# Shaping a Minibinder for the Toxin RelE

A protein surface that mixes oily and charged side chains poses a chemical problem: a partner must shield the oily ones from water without leaving charges or backbone groups unpaired. Here that surface belongs to the addiction module toxin RelE from the FCB group, and the partner is a 73-residue minibinder. Every structure and binding outcome below is computed, not measured.

Target sequence: MKALYIDGKAPAIDCLTEWKNSSQEDFRGIVEGIKMMCFNIVIPKTPRLVNCIGYSGLVEIKAPRKNARLFCFVDKPGTSSEELVICTGAFWKKDGEKKKARERQNLSMKEAYRLRAIYLKSKREV

Starting binder: LFYFSFLFDRSYFTEEEQEVVEEYADLQIERLLMQDEEERKKASPAFQRKFRRAEKRFRRVVKRVRRRRRRRQ

Co-folded model of the target and the binder:
């Protein structure tokens, strides 16, 4: 698992750290979602692991009964034996802001998708 | 870096092998979080030895499971 750094920032690490320190249920839920990805042949269609509609290759990991979201994608490194989960961004959905939260979630997904594109481009230019 | 195998059914892993994968996943998350707080744990010789050992065990498990999958195909 890697966090993507752009301009010295790693939004996924910042959110994971905040969850670990202040919302352990969210943190545990996201960690369990990551572990579920370790054993699945195909990313399952479940409430916790969702393909982001409109953002090909982007996956959202949800904490159950909590507002934490982690965006990631799967990359195949140059080695044939292993696959990487790249964490590109995160989102914390706030209560009582359903319409605003949806807009912020869409912006977060868009940014995560942009970061994915940057990563894939830099990989091809090696 | 998480090295996962999304192409493997859980049934190809023994319980012991699943524990190796889960331990390595936990250590990778721990290392990832240290990069923002302090680099001291990341530089710790004890943690680095534990991480390398878990990584070696994980790589052996993946090789074994891939052989097992090929035999069933």
């Amino acid at each position: 698992m890697k966090a993507l750094y752009i301009d010295g920032k790693a939004p996924a690490i910042d959110c994971l750290t905040e969850w670990k320190n202040s919302s352990q249920e969210d943190f545990r839920g996201i960690v369990e979602g990551i572990k579920m990805m370790c054993f699945n042949i195909v990313i399952p269609k479940t409430p916790r692991l969702v393909n982001c509609i409109g953002y090909s290759g982007l996956v959202e990991i949800k904490a159950p009964r909590k507002n934490a979201r982690l965006f990631c994608f799967v990359d195949k490194p140059g080695t044939s034996s292993e696959e990487l989960v790249i964490c590109t961004g995160a989102f914390w959905k706030k209560d009582g802001e359903k319409k605003k939260a949806r807009e912020r979630q869409n912006l977060s997904m868009k940014e995560a998708y942009r970061l994915r594109a940057i990563y894939l481009k830099s990989k091809r230019e090696v | 870096l998480f090295y996962f195998s999304f192409l493997f059914d859980r049934s190809y892993f023994t319980e012991e092998e699943q524990e190796v994968v889960e331990e390595y996943a936990d250590l990778q998350i721990e290392r990832l979080l240290m990069q923002d707080e302090e680099e001291r744990k990341k530089a710790s010789p004890a943690f680095q030895r534990k991480f390398r050992r878990a990584e070696k065990r994980f790589r052996r498990v993946v090789k074994r499971v891939r052989r097992r999958r090929r035999r069933r195909q």

Each step makes changes to the current lead, meaning the best design so far, and is compared with it. Changes are always in the binder, and target residues are marked as such. The starting binder, which the model cannot place reliably on RelE, is the first lead.

## 1. L1→I and Q35→N

Problem: What is the predicted binding consequence of L1→I with Q35→N?

Solution: None. Both loop changes are conservative, moving a branch in one side chain and shortening an amide in the other. Neither design docks reliably, so there are no contacts to compare, and the lead stays.

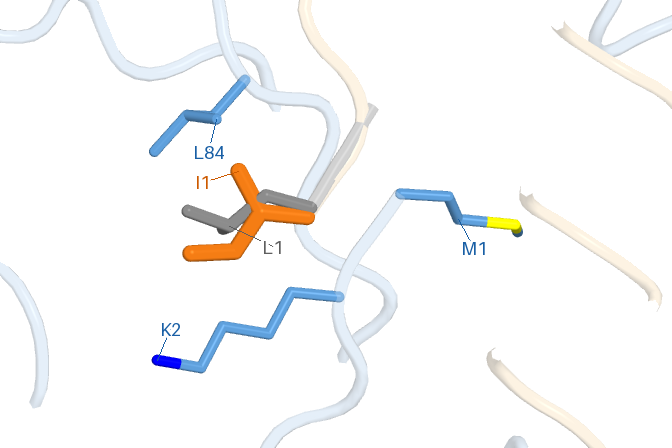
L1→I near target M1, K2 and L84, with the old side chain gray, the new one orange and target residues blue, as in all close-ups. The close-ups each come from a single predicted structure, whose polar contacts are dashed; some don't hold up in repeat predictions, and the text doesn't count them.

## 2. F4→L, R10→A and Q18→R

Problem: Are F4→L, R10→A and Q18→R worth making?

Solution: Not for binding; no change is expected. The strand loses an aromatic ring, a loop loses a positive charge, and the first helix gains one. Placement remains uncertain, and the changes are dropped.

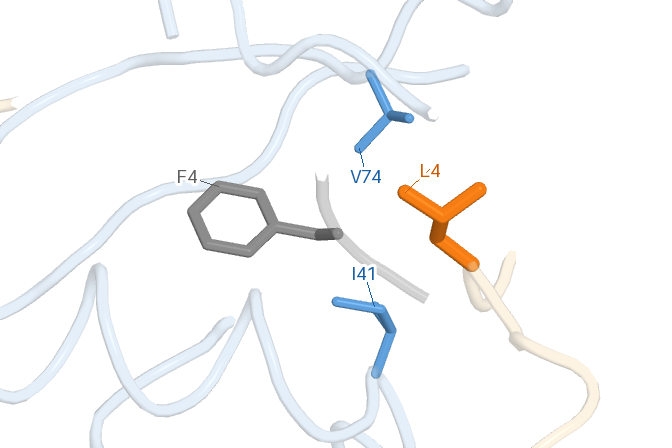
F4→L near target I41 and V74, with the designs superimposed.

## 3. L32→Q

Problem: Does L32→Q leave predicted binding increased, decreased or unchanged?

Solution: Essentially unchanged. An amide replaces an oily side chain in the first helix, but without a settled interface this says little about what the position needs. L32 stays.

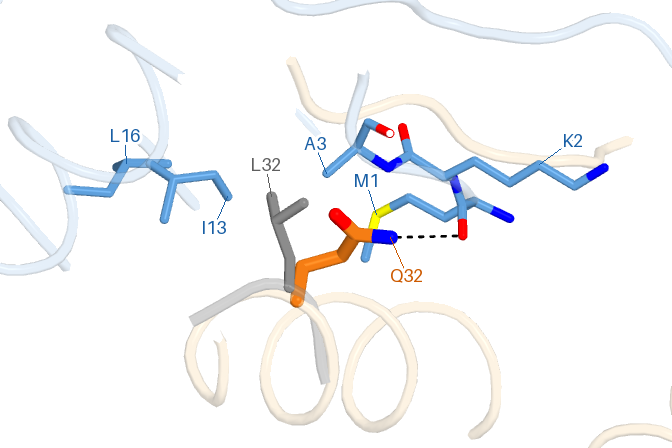
L32→Q near target M1, I13 and L16.

## 4. R10→E, R59→K and R66→T

Problem: Which word describes the predicted effect of R10→E, R59→K and R66→T?

Solution: Decline. Loop position 10 reverses its charge, while the third helix trades one arginine for lysine and another for neutral threonine. Neither design has a dependable placement, so contacts cannot explain the loss. The set is discarded.

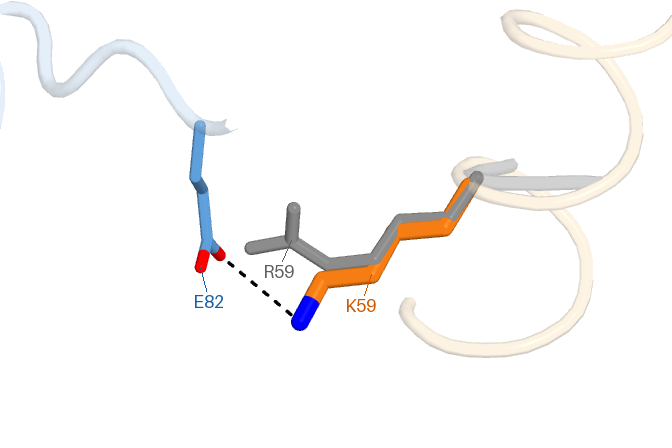
R59→K near target E82, with the designs superimposed.

## 5. L7→N and F58→H

Problem: Would L7→N with F58→H pay off?

Solution: Not in predicted binding, which stays about level. Contacts do emerge: N7 in the strand grazes target V42, and H58 in the third helix hydrogen-bonds to the backbone of target C38. These polar replacements bring no net advantage and are not kept.

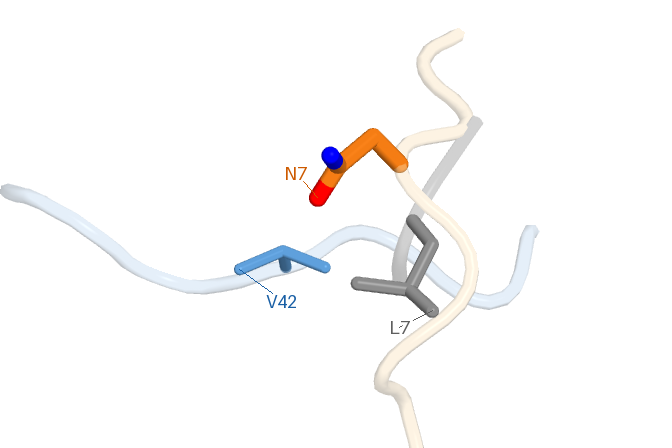
L7→N near target V42, with the designs superimposed.

## 6. F8→K, R10→K and A25→I

Problem: How would you classify binding after F8→K, R10→K and A25→I?

Solution: Increased, by prediction. The previously unsettled binder now has defined contacts. I25 in the first helix rests against target K35 and C38, while K10 in the loop lies against target F39. Isoleucine offers more oily surface than alanine, which plausibly helps seat the helix. K8 sits near the like charge of target K76, a possible cost. No change can claim sole credit, and all three enter the current lead.

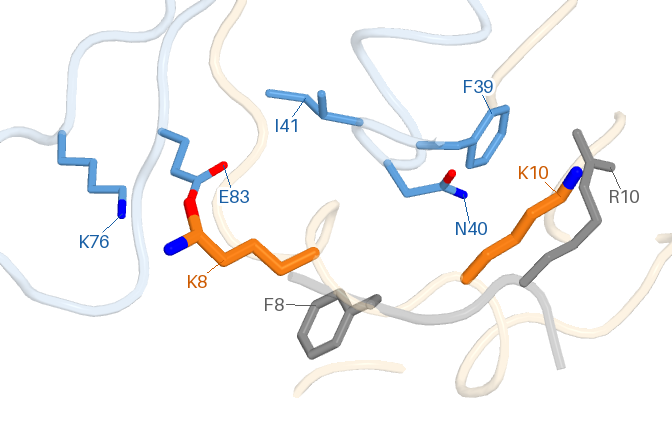
F8→K and R10→K near target F39, N40, I41, K76 and E83.

## 7. S5→A and Q18→R

Problem: What verdict sums up the expected effect of S5→A with Q18→R?

Solution: None. S5 in the strand only brushes target E82 and E83, and alanine still brushes E82. Helix position 18 touches target F39 as either glutamine or arginine. Little is exchanged, and the lead stands.

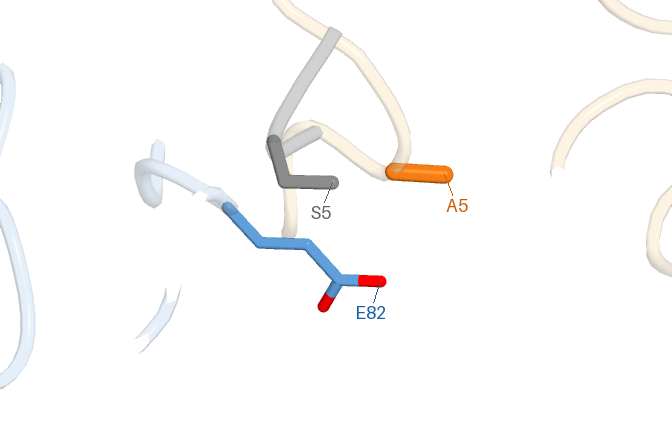
S5→A near target E82, with the designs superimposed.

## 8. Q35→I and D36→F

Problem: Is it worth trying Q35→I and D36→F?

Solution: Probably not; binding is predicted to fall sharply. In the lead, Q35 skims target Y5 and D36 has no lasting contact. With both loop residues hydrophobic, the binder loses its reliable placement. Those sparse contacts do not explain so large a loss, though the loop may need polar groups facing water. Both changes are dropped.

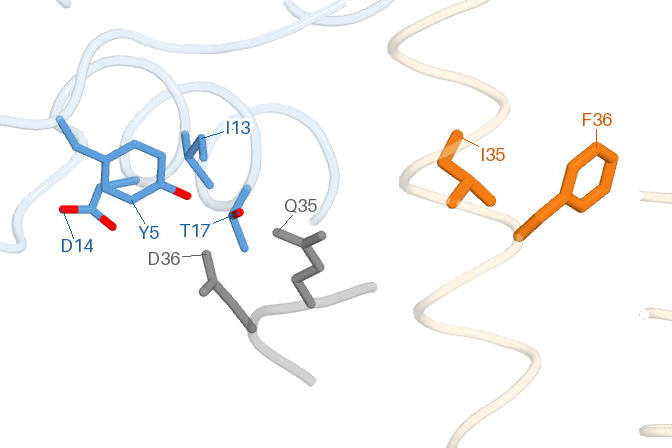
Q35→I and D36→F near target Y5, I13, D14 and T17, with the designs superimposed.

## 9. F2→V, F4→T and E22→W

Problem: Do F2→V, F4→T and E22→W raise, lower or preserve predicted binding?

Solution: They lower it. In the lead, F2 meets target M1 and I34, F4 meets target C38, and helical E22 lies along target K35 and F39. The variant no longer docks convincingly. Shrinking two rings may remove useful packing, or tryptophan may crowd the helix contact; this step cannot separate the two. The lead is retained.

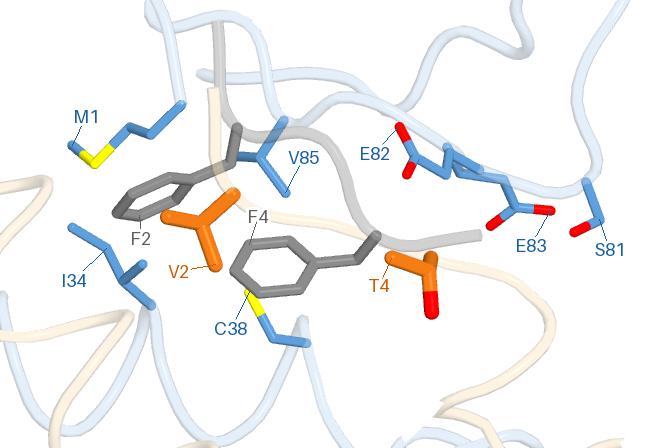
F2→V and F4→T near target M1, I34, C38 and V85.

## 10. L7→R and Q18→R

Problem: What is predicted for L7→R with Q18→R?

Solution: Improvement. L7 touches target C38 and F39 and forms a backbone hydrogen bond with target N40. R7 instead hydrogen-bonds to the backbone of target M37, N40 and I41, lies against target C38, I41, V74 and V85, and pairs with target E83 through both backbone and salt bridge. A long side chain with a positive tip suits this mix of oily surface and oxygen atoms.

R18 keeps the contact with target F39, so position 7 is the likelier cause, though it is not tested alone. Elsewhere, binder L33 gains target T17 and binder L1 leaves target I86. Both changes are carried forward.

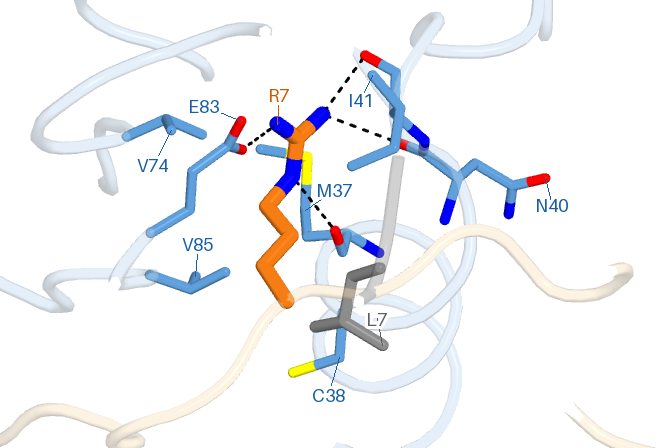
L7→R among target M37, C38, N40, I41, V74, E83 and V85.

## 11. D9→Y and Y12→E

Problem: Are the loop changes D9→Y and Y12→E worthwhile?

Solution: Probably, yes. A gain in binding is predicted. D9 touches target I41, whereas Y9 leans on target F39 and makes a backbone hydrogen bond with target C38. Position 12 has no persistent contact in either form.

The binder also shifts: its Y3 reaches target T88 and Y119 and its F4 reaches target A12, while its L1 and F2 give up earlier contacts. Aromatic packing and the new seating may both contribute. This variant becomes the current lead.

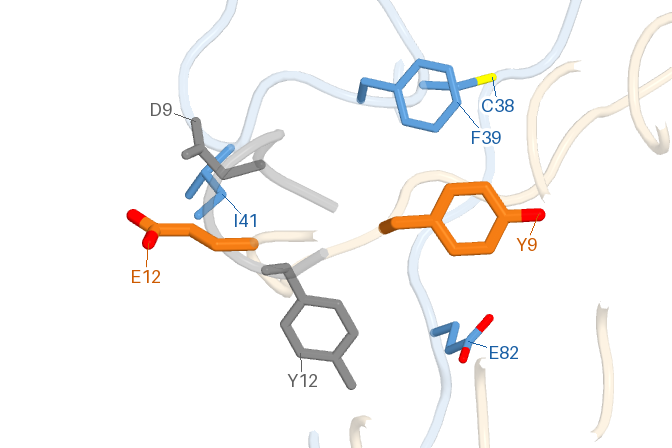
D9→Y and Y12→E near target C38, F39, I41 and E82, with the designs superimposed.

## 12. K10→A and I29→V

Problem: After K10→A and I29→V, is binding increased, decreased or unchanged?

Solution: Greatly decreased, in the model. K10 forms a salt bridge with target E83, which alanine cannot make; A10 touches target F39 instead. In the first helix, I29 rests on target F27 and V31, while the smaller valine loses V31 and meets target M1. The binder shifts, undoing the contacts its Y3 and F4 gain in step 11. Either shortening could be responsible, and neither is kept.

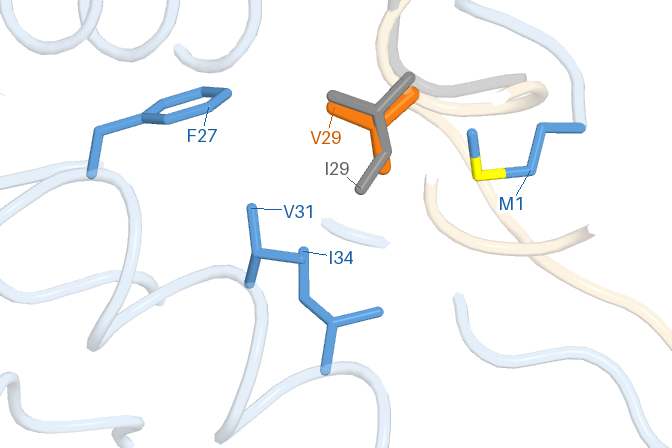
I29→V near target M1, F27, V31 and I34.

## 13. F4→Y, E22→L and Q35→F

Problem: Which word fits the predicted result of F4→Y, E22→L and Q35→F?

Solution: Decline, and a steep one. The lead's F4 nestles among target A12, I13, L16, L70 and C87, with a backbone hydrogen bond to C87. Its E22 lies against target K35 and F39, and its Q35 against target I13. The variant has no trustworthy placement. A hydroxyl may suit the oily pocket poorly, but losing the acid beside target K35 or enlarging position 35 could also matter. All three are discarded.

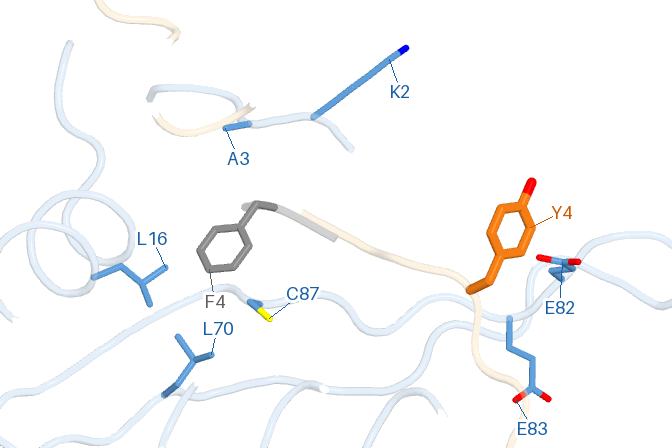
F4→Y near target L16, L70 and C87, with the designs superimposed.

## 14. Q28→L

Problem: Is Q28→L worth adopting?

Solution: Not for binding; no real change is expected. This first-helix position touches target M1 as either glutamine or leucine. The oilier side chain finds no new partner, and Q28 stays.

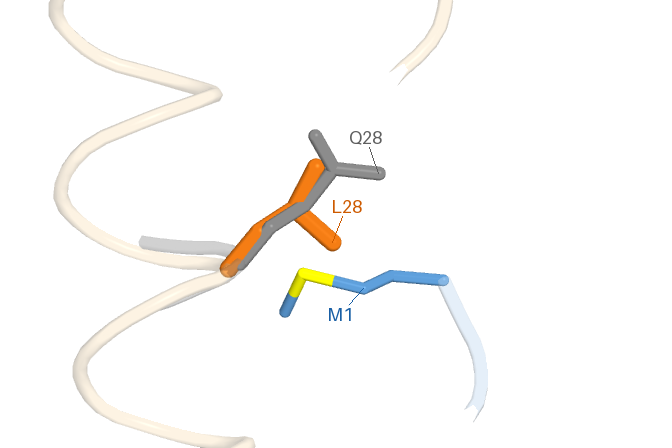
Q28→L beside target M1.

## 15. F58→E

Problem: How does F58→E classify in its predicted effect on binding?

Solution: Increased. Neither residue at this third-helix position makes steady contact with RelE, so the effect appears indirect. Binder R66 gains a salt bridge with target E82, while binder K10 loses its bridge with target E83, and binder F6 and Q28 leave target M1. Glutamate might settle this arginine-rich helix, but the contacts give no clear explanation. E58 joins the current lead.

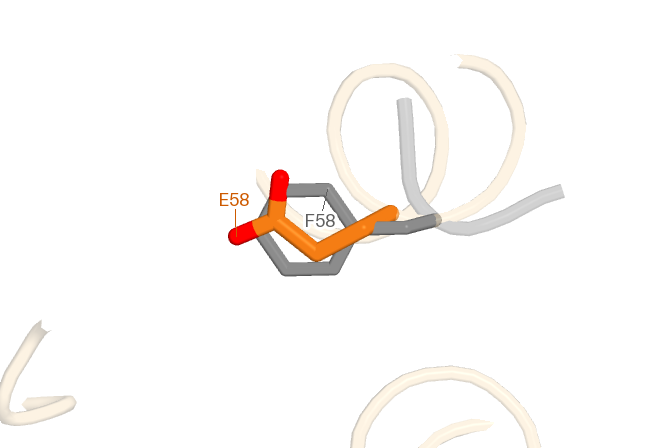
F58→E, with no target residue close enough to be drawn.

## 16. L32→E

Problem: What is the expected consequence of L32→E?

Solution: Decline. L32 makes a nonpolar contact with target I13, which glutamate abandons for target M1. Binder S5 also loses target I86, and the restored bridge from binder K10 to target E83 does not compensate. A short, charged side chain seems a poor partner for I13. The neutral result for glutamine in step 3 comes from a binder without a settled interface. L32 stays.

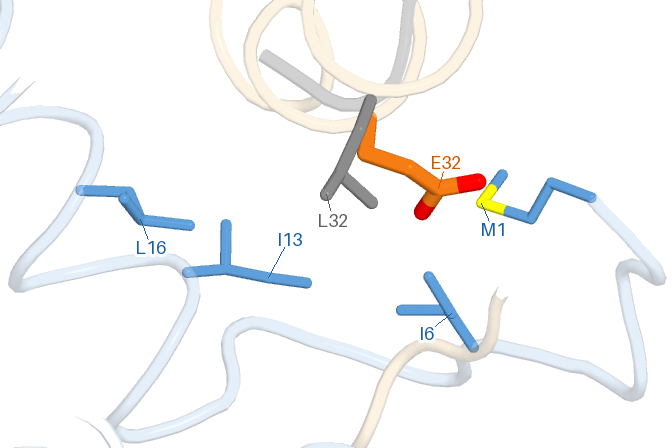
L32→E near target M1, I6, I13 and L16.

## 17. F4→K and K8→I

Problem: Would F4→K with K8→I be a good trade?

Solution: Probably not; binding is predicted to fall. K4 only grazes target M1, giving up phenylalanine's pocket and its backbone bond to target C87.

In the current lead, K8 occupies much the same site as R7 in step 10, suggesting that the strand has slid by one residue. I8 keeps the packing against target C38, V74, L84 and V85 and the backbone bond to target E83. It cannot, however, supply lysine's hydrogen bonds to the backbone of target M37 and N40. Both losses could contribute, and the pair is dropped.

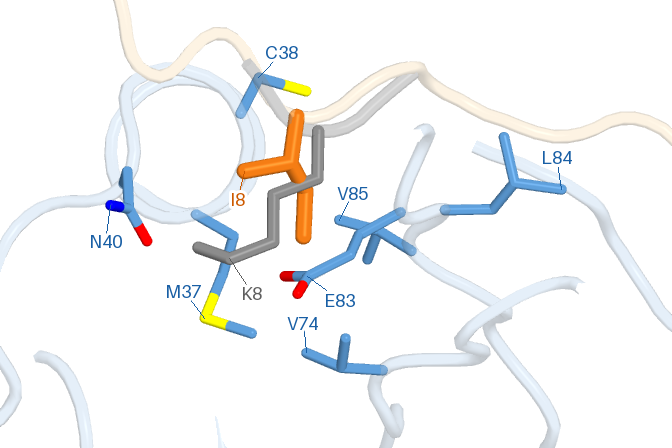
K8→I among target M37, C38, N40, V74, E83, L84 and V85.

## 18. R7→K and L32→R

Problem: Do R7→K and L32→R increase, decrease or preserve predicted binding?

Solution: They roughly preserve it. R7's salt bridge with target E82 gives way to glancing contacts, and binder S5 loses target I86, while binder F2 gains target Y119. Unlike glutamate, R32 keeps touching target I13, perhaps through its longer hydrocarbon stem. The lead is unchanged.

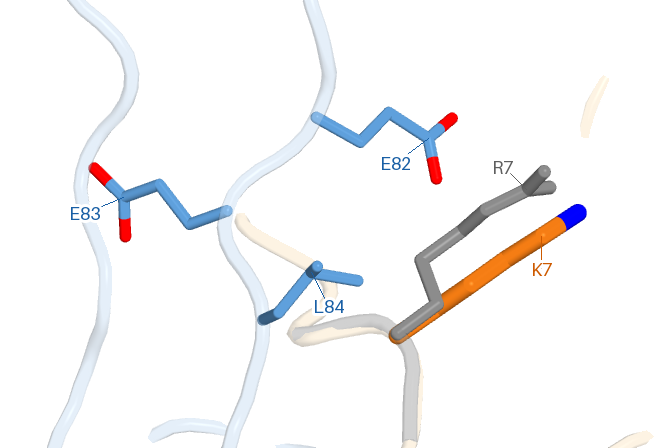
R7→K near target E82, E83 and L84.

## The resulting design

The best design is the one from step 15, carrying L7→R, F8→K, D9→Y, R10→K, Y12→E, Q18→R, A25→I and F58→E. It is predicted to bind far better than the start, with a confidently modelled interface.

Final binder: LFYFSFRKYKSEFTEEEREVVEEYIDLQIERLLMQDEEERKKASPAFQRKFRRAEKRERRVVKRVRRRRRRRQ

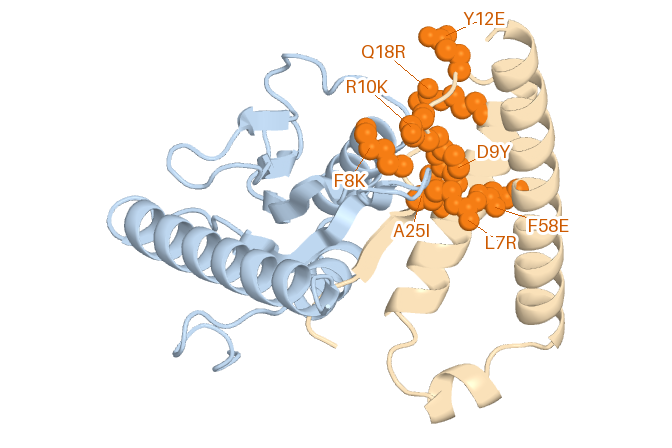
The final complex, with the target pale blue, the binder pale orange and side chains that differ from the start as orange spheres.

## What this target wants

The predictions favor a binder strand that pairs with RelE's backbone, through binder F4, F6 and K8 to target C87, V85 and E83. Aromatic side chains cover the nearby surface: F4 in the pocket by target A12, I13 and L16, Y3 against target Y119, F6 against target I34 and C38, and Y9 against target F39. They also favor a long, positive side chain, here K8, reaching the backbone of target M37 and N40. Individual salt bridges to target E82 and E83 appear more dispensable.

Along the binder's first helix, the favored design places hydrophobic I25 against target C38 and F39, I29 against target F27 and V31, L32 against target I13, and L33 against target L16 and F27. Acidic E22 and D26 pair with target K35. Away from the interface, glutamate is favored over phenylalanine at binder position 58.

The clearest thing to avoid is glutamate at binder position 32. With less certainty, because these changes come in groups, the predictions also disfavor polar replacements for F4, isoleucine at 8, trimming K10 and I29 together, and hydrophobic residues at 22, 35 and 36.